# Substitutions in a nanobody designed against a thioesterase

The target is a thioesterase from Pseudomonadota.

Target sequence: MARIRLALPAQSLFQLTLPIRIQDINYGGHLSNSAILGLAHEARIAFLAQHGWQELNIEGCGIIMADAAIQFRAEAFHGEMLNISVGLMDAFEYGCDMFYRMVRESDAKEIALVKTALVFFDYGSRSKVAMPAAFASLIPG

Starting nanobody, numbered sequentially: DVQLVESGGGLVQPGGSLRLSCAASESLSGISLIAWYRQGPGEQRELVAVISRKGKAEYADSVKGRFTISRDNAKNMVYLLMSNLRPEDTAVYYCNRLYGEPWGQGTQVTVSS

Folding the sequences together gives this model.
Amino acid sequence: MARIRLALPAQSLFQLTLPIRIQDINYGGHLSNSAILGLAHEARIAFLAQHGWQELNIEGCGIIMADAAIQFRAEAFHGEMLNISVGLMDAFEYGCDMFYRMVRESDAKEIALVKTALVFFDYGSRSKVAMPAAFASLIPG
Amino acid sequence: DVQLVESGGGLVQPGGSLRLSCAASESLSGISLIAWYRQGPGEQRELVAVISRKGKAEYADSVKGRFTISRDNAKNMVYLLMSNLRPEDTAVYYCNRLYGEPWGQGTQVTVSS
């Protein structure tokens, strides 16, 4: 069985630091798998806000998440601080991948790698639309 | 805005050692994660080592056991001690915030007999 392996670019476009909150902890006492996607979502929102964008309004259209992949590297615990670096890759006509690296600030341990496929979408017509030029200009390559 | 300037590169024989320095223009203690990267000829820039504010470090597999990253927050310095150098360690070495921008000029390390 093949394991998920994420080959992510070295460059990032945005970083933020978020605490691991008690609501992010599963019954086993560590950062839950679903909370990792929640942290990635917070980072995505912050990245978009830096550009004056919202998930429902990026140059007049929104985005939806078409798929997600997570590579779990280490456990993390309540009260720890995660540096989350955000970048873009693999552009196509209707979207791209957004990637996230999560590193614990106390010891530099890599906690998780995440990639989400984003597709630009018009909620009025309920159809995918071309990626806005202003967004596309941020994607390396 | 903290600027990071690399120095200490040079020509060294295989098996040799070299210490790179990274000087911060302002207080280094405000930067939680600092890293050394390298870029060989025709290659992509790769992460070599990262160090936390408290001195905990992580290394790329290719350099584990040979390289040591350290930081002196009081002196606003980060170092990379490279030992048992190999020709494949030849690269321009960069110091930066982990995954940060912009990049400095770097310092050239050449391992050649």

All structures and binding outcomes here are computational predictions, not measurements.

## 1. p.Leu33Tyr

The nanobody substitution p.Leu33Tyr is expected to reduce affinity sharply. Leu33, in the binder's CDR1, nestles against target Asn83, Val103, Glu105 and Ala108. With tyrosine there is no reliable model of the complex, plausibly because the larger, rigid ring cannot fit among these residues. The starting design remains the current lead.

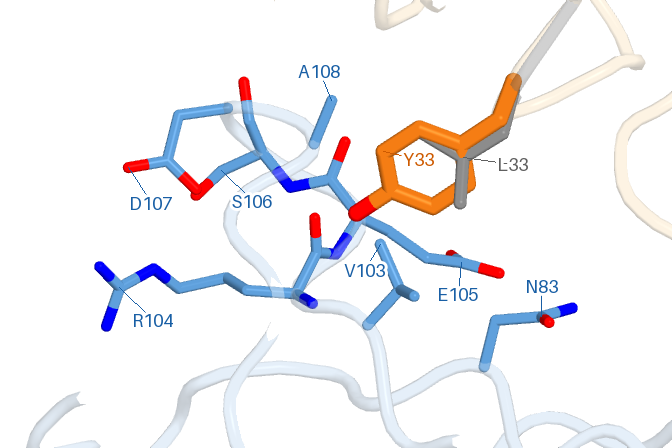
The p.Leu33Tyr variant is laid onto the earlier pose near target Asn83, Val103, Glu105 and Ala108, with the old side chain gray, the new one orange and the target blue. Here and below, any dashes link polar atoms that lie close in one sampled model; the text goes by what most predictions agree on, which may be fewer bonds.

## 2. p.Ala57Gly/p.Tyr99Asn

The pair p.Ala57Gly/p.Tyr99Asn is predicted to be deleterious. In CDR3, Tyr99 lies against target Ser85 and Arg101, hydrogen-bonding to Arg101 and, through its backbone, to target Ser12 and Gln15. Asparagine trades those bonds for one to Ser85 and no longer reaches Arg101. Binder position 57 makes no lasting contact either way, so losing tyrosine is the likelier cause, although glycine may also loosen CDR2.

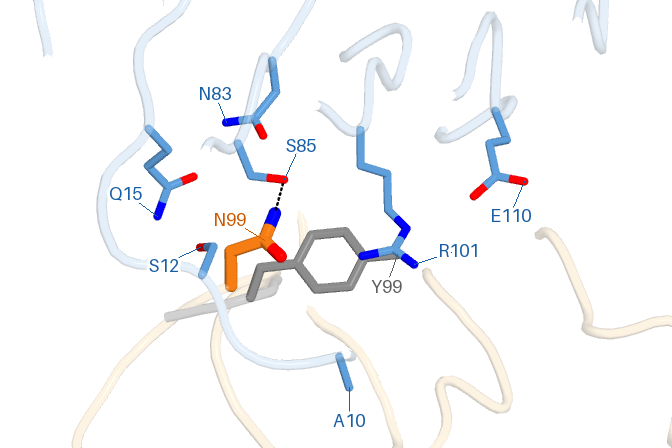
The p.Tyr99Asn site is shown with target Ser12, Gln15, Ser85 and Arg101.

## 3. p.Glu58Gln

The substitution p.Glu58Gln is expected to enhance affinity. Glu58, in CDR2, rests on target Ala108 and Lys109 and forms a salt bridge with the lysine. Glutamine keeps the packing but exchanges the bridge for a hydrogen bond to the backbone of target Asp107. A neutral amide may suit this loop because it can donate a hydrogen bond and avoids repelling the aspartate. This candidate becomes the current lead.

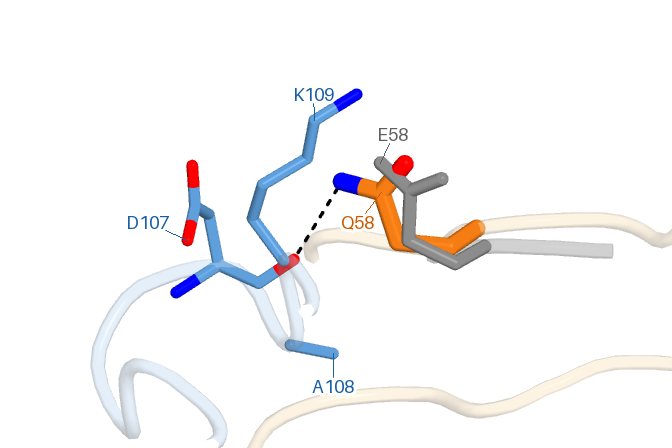
Target Asp107, Ala108 and Lys109 are drawn beside p.Glu58Gln.

## 4. p.Val50Ala/p.Lys56Ser/p.Leu98Lys

Together, p.Val50Ala/p.Lys56Ser/p.Leu98Lys are predicted to be strongly deleterious. In the current lead, Val50, Lys56 and Leu98 touch target Ala108, Asp107 and Val103, respectively. The candidate cannot be placed convincingly on the target. Shortening two side chains and bringing a charge beside a valine could each be costly, but their effects cannot be separated.

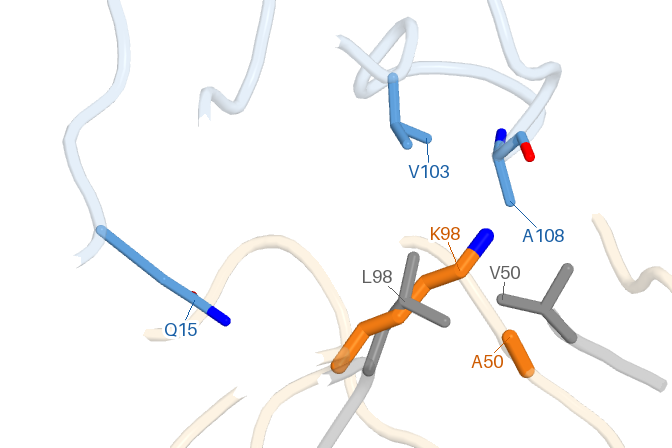
The substitutions p.Val50Ala/p.Leu98Lys appear with target Gln15, Val103 and Ala108.

## 5. p.Tyr99Phe

Reduced affinity is expected from p.Tyr99Phe. The ring still lies against target Ser85 and Arg101, and the backbone bond to target Gln15 survives, but the hydrogen bonds to target Arg101 and Ser12 disappear. Since the side chains differ only by a hydroxyl, that group appears to contribute something that ring packing cannot supply.

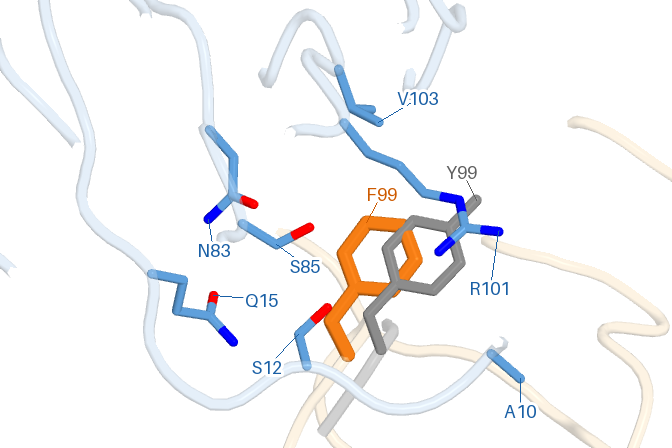
Target Ser12, Gln15, Ser85 and Arg101 are shown around p.Tyr99Phe.

## 6. p.Gly100Pro

The substitution p.Gly100Pro is expected to reduce affinity greatly. Binder Gly100 only grazes target Gln15, so lost contact hardly explains why no dependable binding arrangement emerges. Proline restricts the backbone and lacks an amide hydrogen, which may disturb the neighbouring backbone bonds of binder Leu98 and Tyr99.

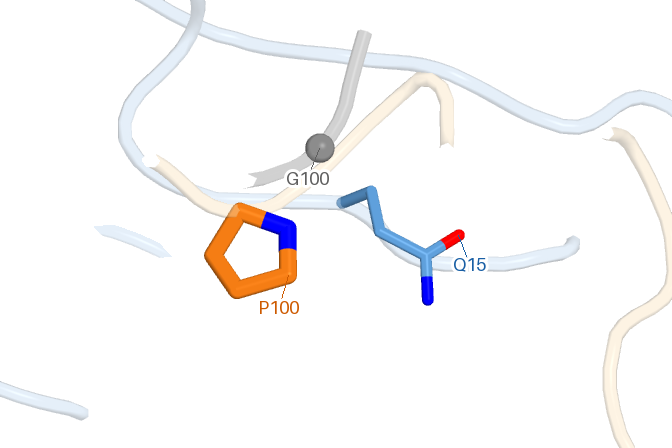
The p.Gly100Pro site is drawn with target Gln15.

## 7. p.Ser52Asp

For p.Ser52Asp, the predicted effect is strongly deleterious. Ser52, in CDR2, hydrogen-bonds to the backbone of target Ser106 and touches target Asp107. With aspartate, the nanobody's placement becomes uncertain. The larger side chain may crowd this loop, and its charge probably adds repulsion from Asp107.

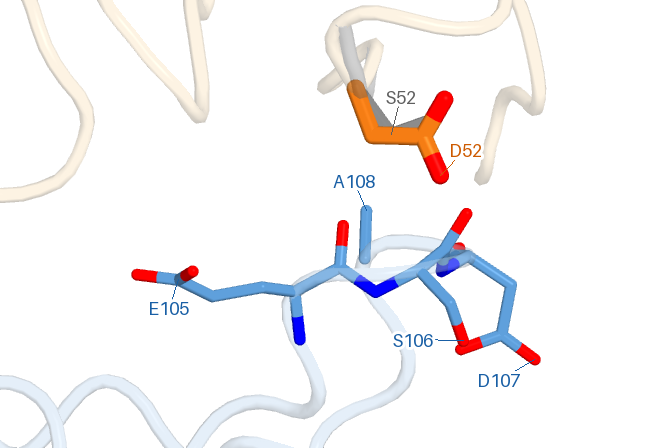
The p.Ser52Asp variant is overlaid on the earlier pose beside target Glu105, Ser106, Asp107 and Ala108.

## 8. p.Ser52Leu/p.Lys56His/p.Gln58Glu

A large reduction in affinity is expected from p.Ser52Leu/p.Lys56His/p.Gln58Glu. All three binder positions contact target Asp107 in the current lead, and the candidate yields no trustworthy complex. Restoring Glu58 reverses an earlier gain, while extra bulk at 52 and the loss of lysine's charge may compound the cost.

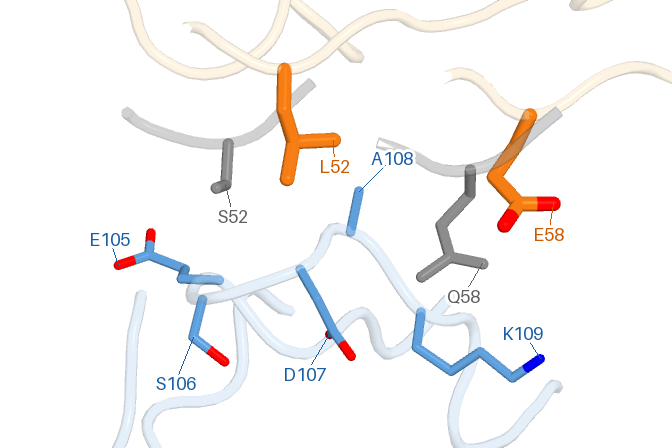
The substitutions p.Ser52Leu/p.Gln58Glu are shown with target residues Glu105 to Lys109.

## 9. p.Ser52Ala/p.Gly100Ser

The pair p.Ser52Ala/p.Gly100Ser is predicted to be beneficial. Binder Ala52 gives up the hydrogen bond to target Ser106 but stays against target Asp107, suggesting that small size matters more here than a hydroxyl. Binder Ser100 gains a hydrogen bond to target Gln15, which glycine only brushed. Either substitution could account for the gain, and both join Gln58 in the current lead.

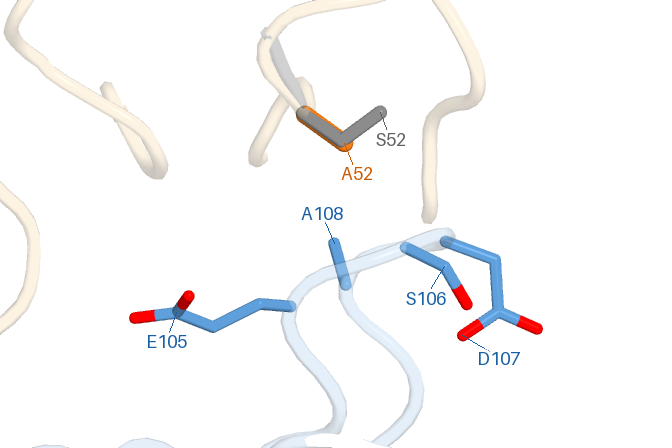
Target Glu105, Ser106, Asp107 and Ala108 are drawn around p.Ser52Ala.

## 10. p.Leu33Ile/p.Val50Leu/p.Tyr99Asp

The combination p.Leu33Ile/p.Val50Leu/p.Tyr99Asp is expected to reduce affinity markedly. Binder Ile33 retains target Val103 and Ala108 but loses Asn83 and Glu105, and binder Ser32 also loses its hydrogen bond to Glu105. Leu50 still meets target Ala108, while Asp99 gains a salt bridge with target Arg101 and a hydrogen bond to target Ser85. These additions apparently fail to offset the thinner CDR1 contacts or the missing ring, though no single cause is isolated.

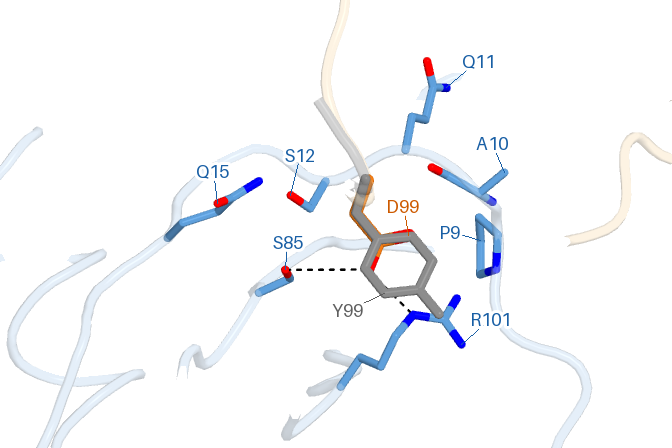
The p.Tyr99Asp site appears with target Ser12, Gln15, Ser85 and Arg101.

## 11. p.Ser32Lys

The substitution p.Ser32Lys is predicted to be roughly neutral. Binder Ser32 hydrogen-bonds to target Glu105, whereas lysine lies against it and forms a salt bridge. The cost of desolvating the charges and ordering a flexible side chain may cancel the attraction. The current lead keeps serine.

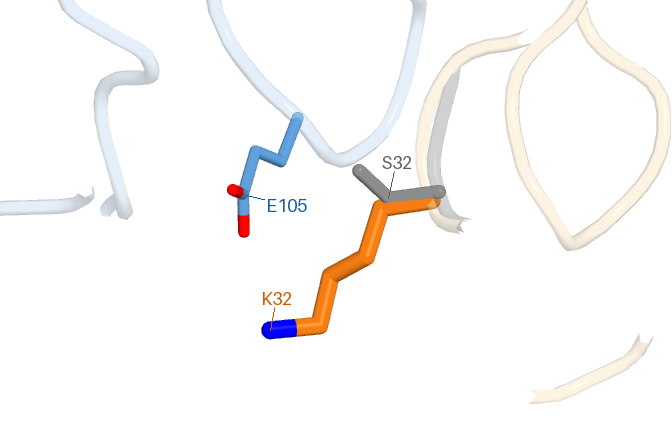
Target Glu105 is shown beside p.Ser32Lys.

## 12. p.Lys56Arg/p.Tyr99Asp/p.Ser100Val

The candidate carrying p.Lys56Arg/p.Tyr99Asp/p.Ser100Val is expected to have much lower affinity. Its bound position is too uncertain to assign contacts. Arginine preserves the positive charge near target Asp107, but aspartate removes the ring that covers target Ser85 and Arg101, and valine has no hydroxyl to offer target Gln15. The CDR3 substitutions are thus plausible, though unproven, causes.

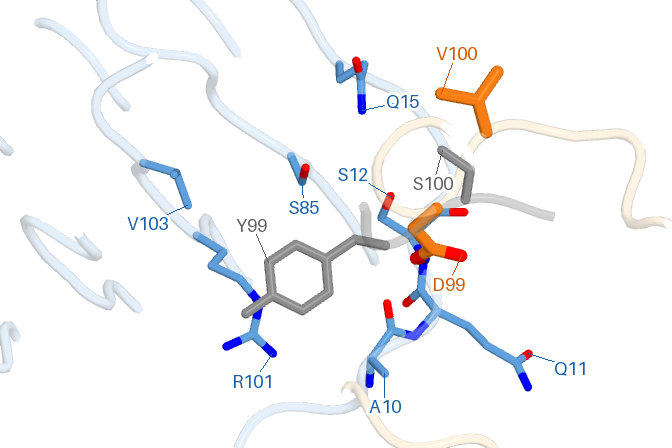
The substitutions p.Tyr99Asp/p.Ser100Val are drawn with target Ser12, Gln15, Ser85 and Arg101.

## 13. p.Leu98Trp

A deleterious effect is predicted for p.Leu98Trp. Like leucine, tryptophan touches target Val103 and makes a backbone hydrogen bond to target Gln15. Its binder neighbour Tyr99, however, loses contact with target Ser85 and picks up target Ala10. The bulky indole may therefore act indirectly, by nudging the tyrosine out of place.

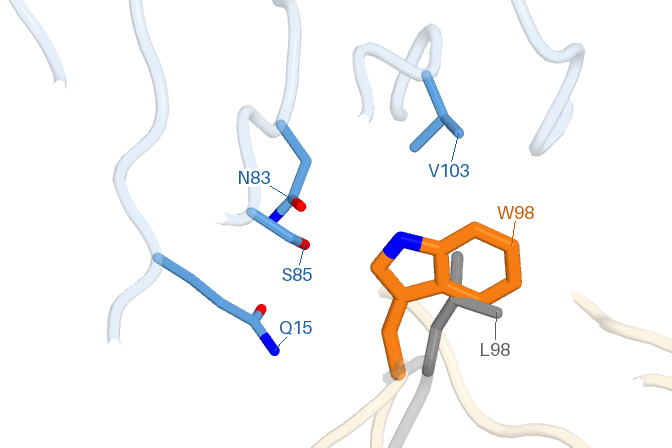
Target Gln15, Asn83, Ser85 and Val103 are shown around p.Leu98Trp.

## 14. p.Ala57Val/p.Tyr99Thr/p.Ser100Arg

The set p.Ala57Val/p.Tyr99Thr/p.Ser100Arg is predicted to be highly deleterious. No credible complex is found, so any explanation rests on the old contacts. Binder Ala57 scarcely reaches target Asp107, whereas Tyr99 and Ser100 are well engaged. Threonine probably cannot span target Ser85 and Arg101, and arginine may be too long to reproduce serine's bond to target Gln15.

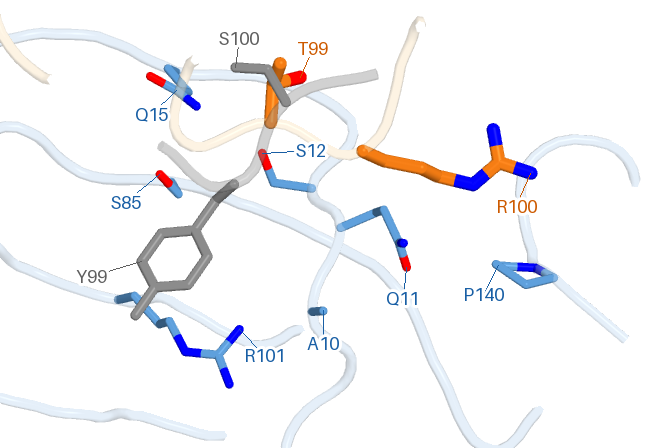
The substitutions p.Tyr99Thr/p.Ser100Arg are superimposed on the earlier pose near target Ser12, Gln15, Ser85 and Arg101.

## 15. p.Val50Trp/p.Tyr99Asp

With p.Val50Trp/p.Tyr99Asp, affinity is expected to fall steeply. Binder Trp50 keeps contact with target Ala108, hydrogen-bonds to its backbone and reaches target Glu110. Asp99 again forms a salt bridge with target Arg101, but lacks tyrosine's packing against it. The contacts do not readily explain so large a loss, although it fits the pattern of every candidate lacking Tyr99.

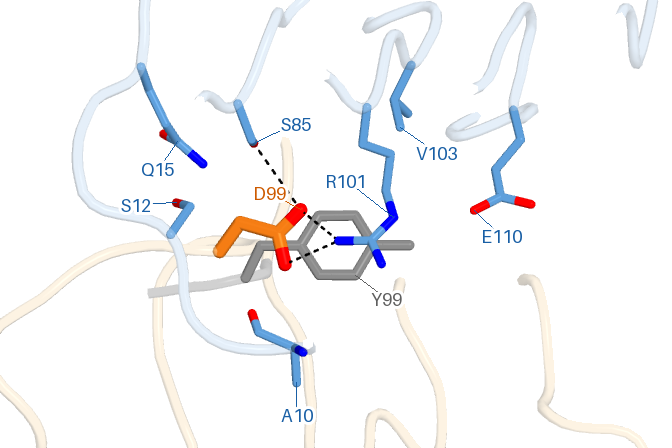
Target Ser12, Gln15, Ser85 and Arg101 are drawn beside p.Tyr99Asp.

## 16. p.Leu33Tyr/p.Ala52Arg/p.Gln58His

The combination p.Leu33Tyr/p.Ala52Arg/p.Gln58His is predicted to be severely deleterious. The nanobody has no well-defined position on the target, as with p.Leu33Tyr alone, which may suffice to explain the result. Arg52 could also crowd target Asp107 despite its complementary charge, and His58 may not reproduce glutamine's bond to that residue's backbone.

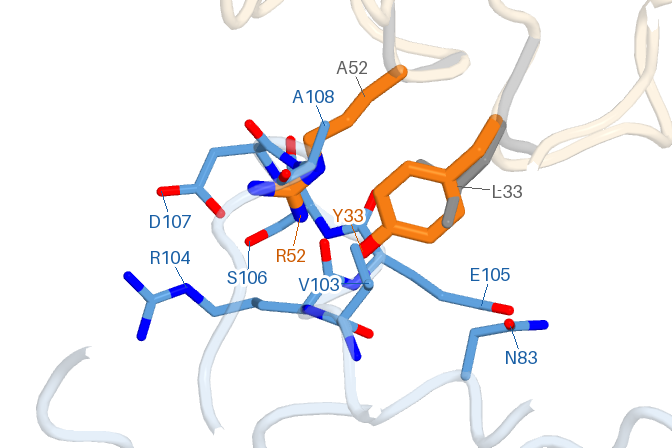
The substitutions p.Leu33Tyr/p.Ala52Arg are laid onto the earlier pose with target Asn83 and Val103 to Ala108.

## 17. p.Ser32Ala/p.Ile34Val/p.Glu101Thr

The set p.Ser32Ala/p.Ile34Val/p.Glu101Thr is expected to enhance affinity. Binder Ala32 rests on target Glu105 without serine's hydrogen bond, position 34 makes no persistent target contact, and binder Thr101 touches target Gln11 as glutamate did. These contacts leave the gain unexplained, although subtler loop packing or the removal of a charge might contribute. All three substitutions enter the current lead.

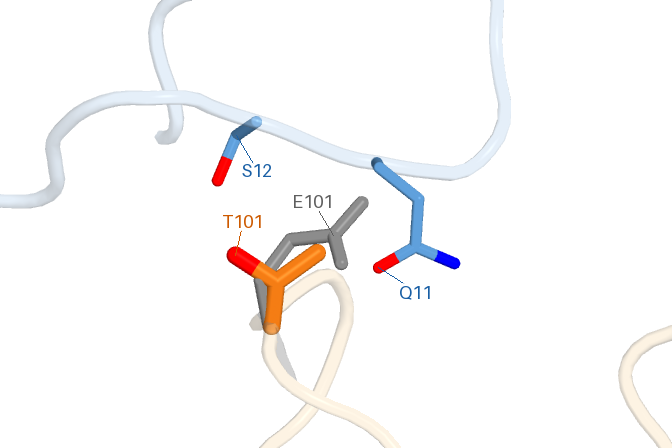
The p.Glu101Thr site is shown with target Gln11 and Ser12.

## The final design and what the target favors

The best design overall is candidate 17: DVQLVESGGGLVQPGGSLRLSCAASESLSGIALVAWYRQGPGEQRELVAVIARKGKAQYADSVKGRFTISRDNAKNMVYLLMSNLRPEDTAVYYCNRLYSTPWGQGTQVTVSS

It carries p.Ser32Ala/p.Ile34Val/p.Ser52Ala/p.Glu58Gln/p.Gly100Ser/p.Glu101Thr. It is predicted to bind far better than the starting nanobody, although confidence in its modelled interface is only moderate.

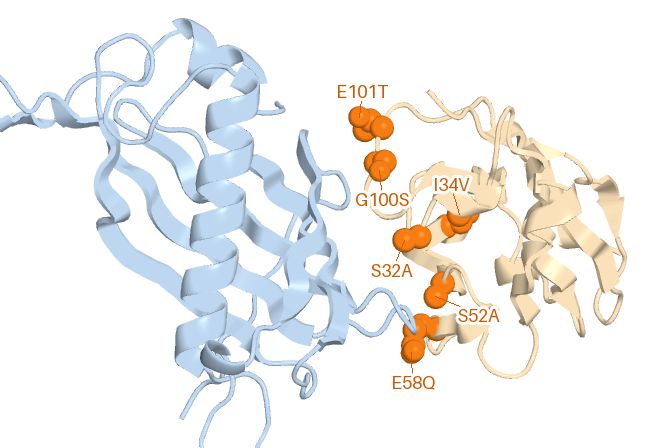
The whole final complex shows the target in pale blue and the binder in pale orange, with side chains that differ from the start as orange spheres.

Against the target's strands, the predictions favor leucine at binder positions 33 and 98, both touching target Val103. They also favor Tyr99, whose ring and hydroxyl engage target Arg101 while its backbone bonds to target Ser12. Binder Ser100 and Thr101 offer small polar side chains to target Gln15 and Gln11, though neither is tested alone.

Along the target loop from Glu105 to Lys109, the predictions favor a small residue at binder position 52 and a neutral amide at 58. Val50 and Lys56 stay in place, with replacements tested only in combination, while position 32 tolerates serine, lysine or alanine.

The predictions argue against large rings at 33 or 98, aspartate and probably bulkier residues at 52, proline at 100, and replacing Tyr99. On this surface, they favor close fit and backbone hydrogen bonds over added salt bridges.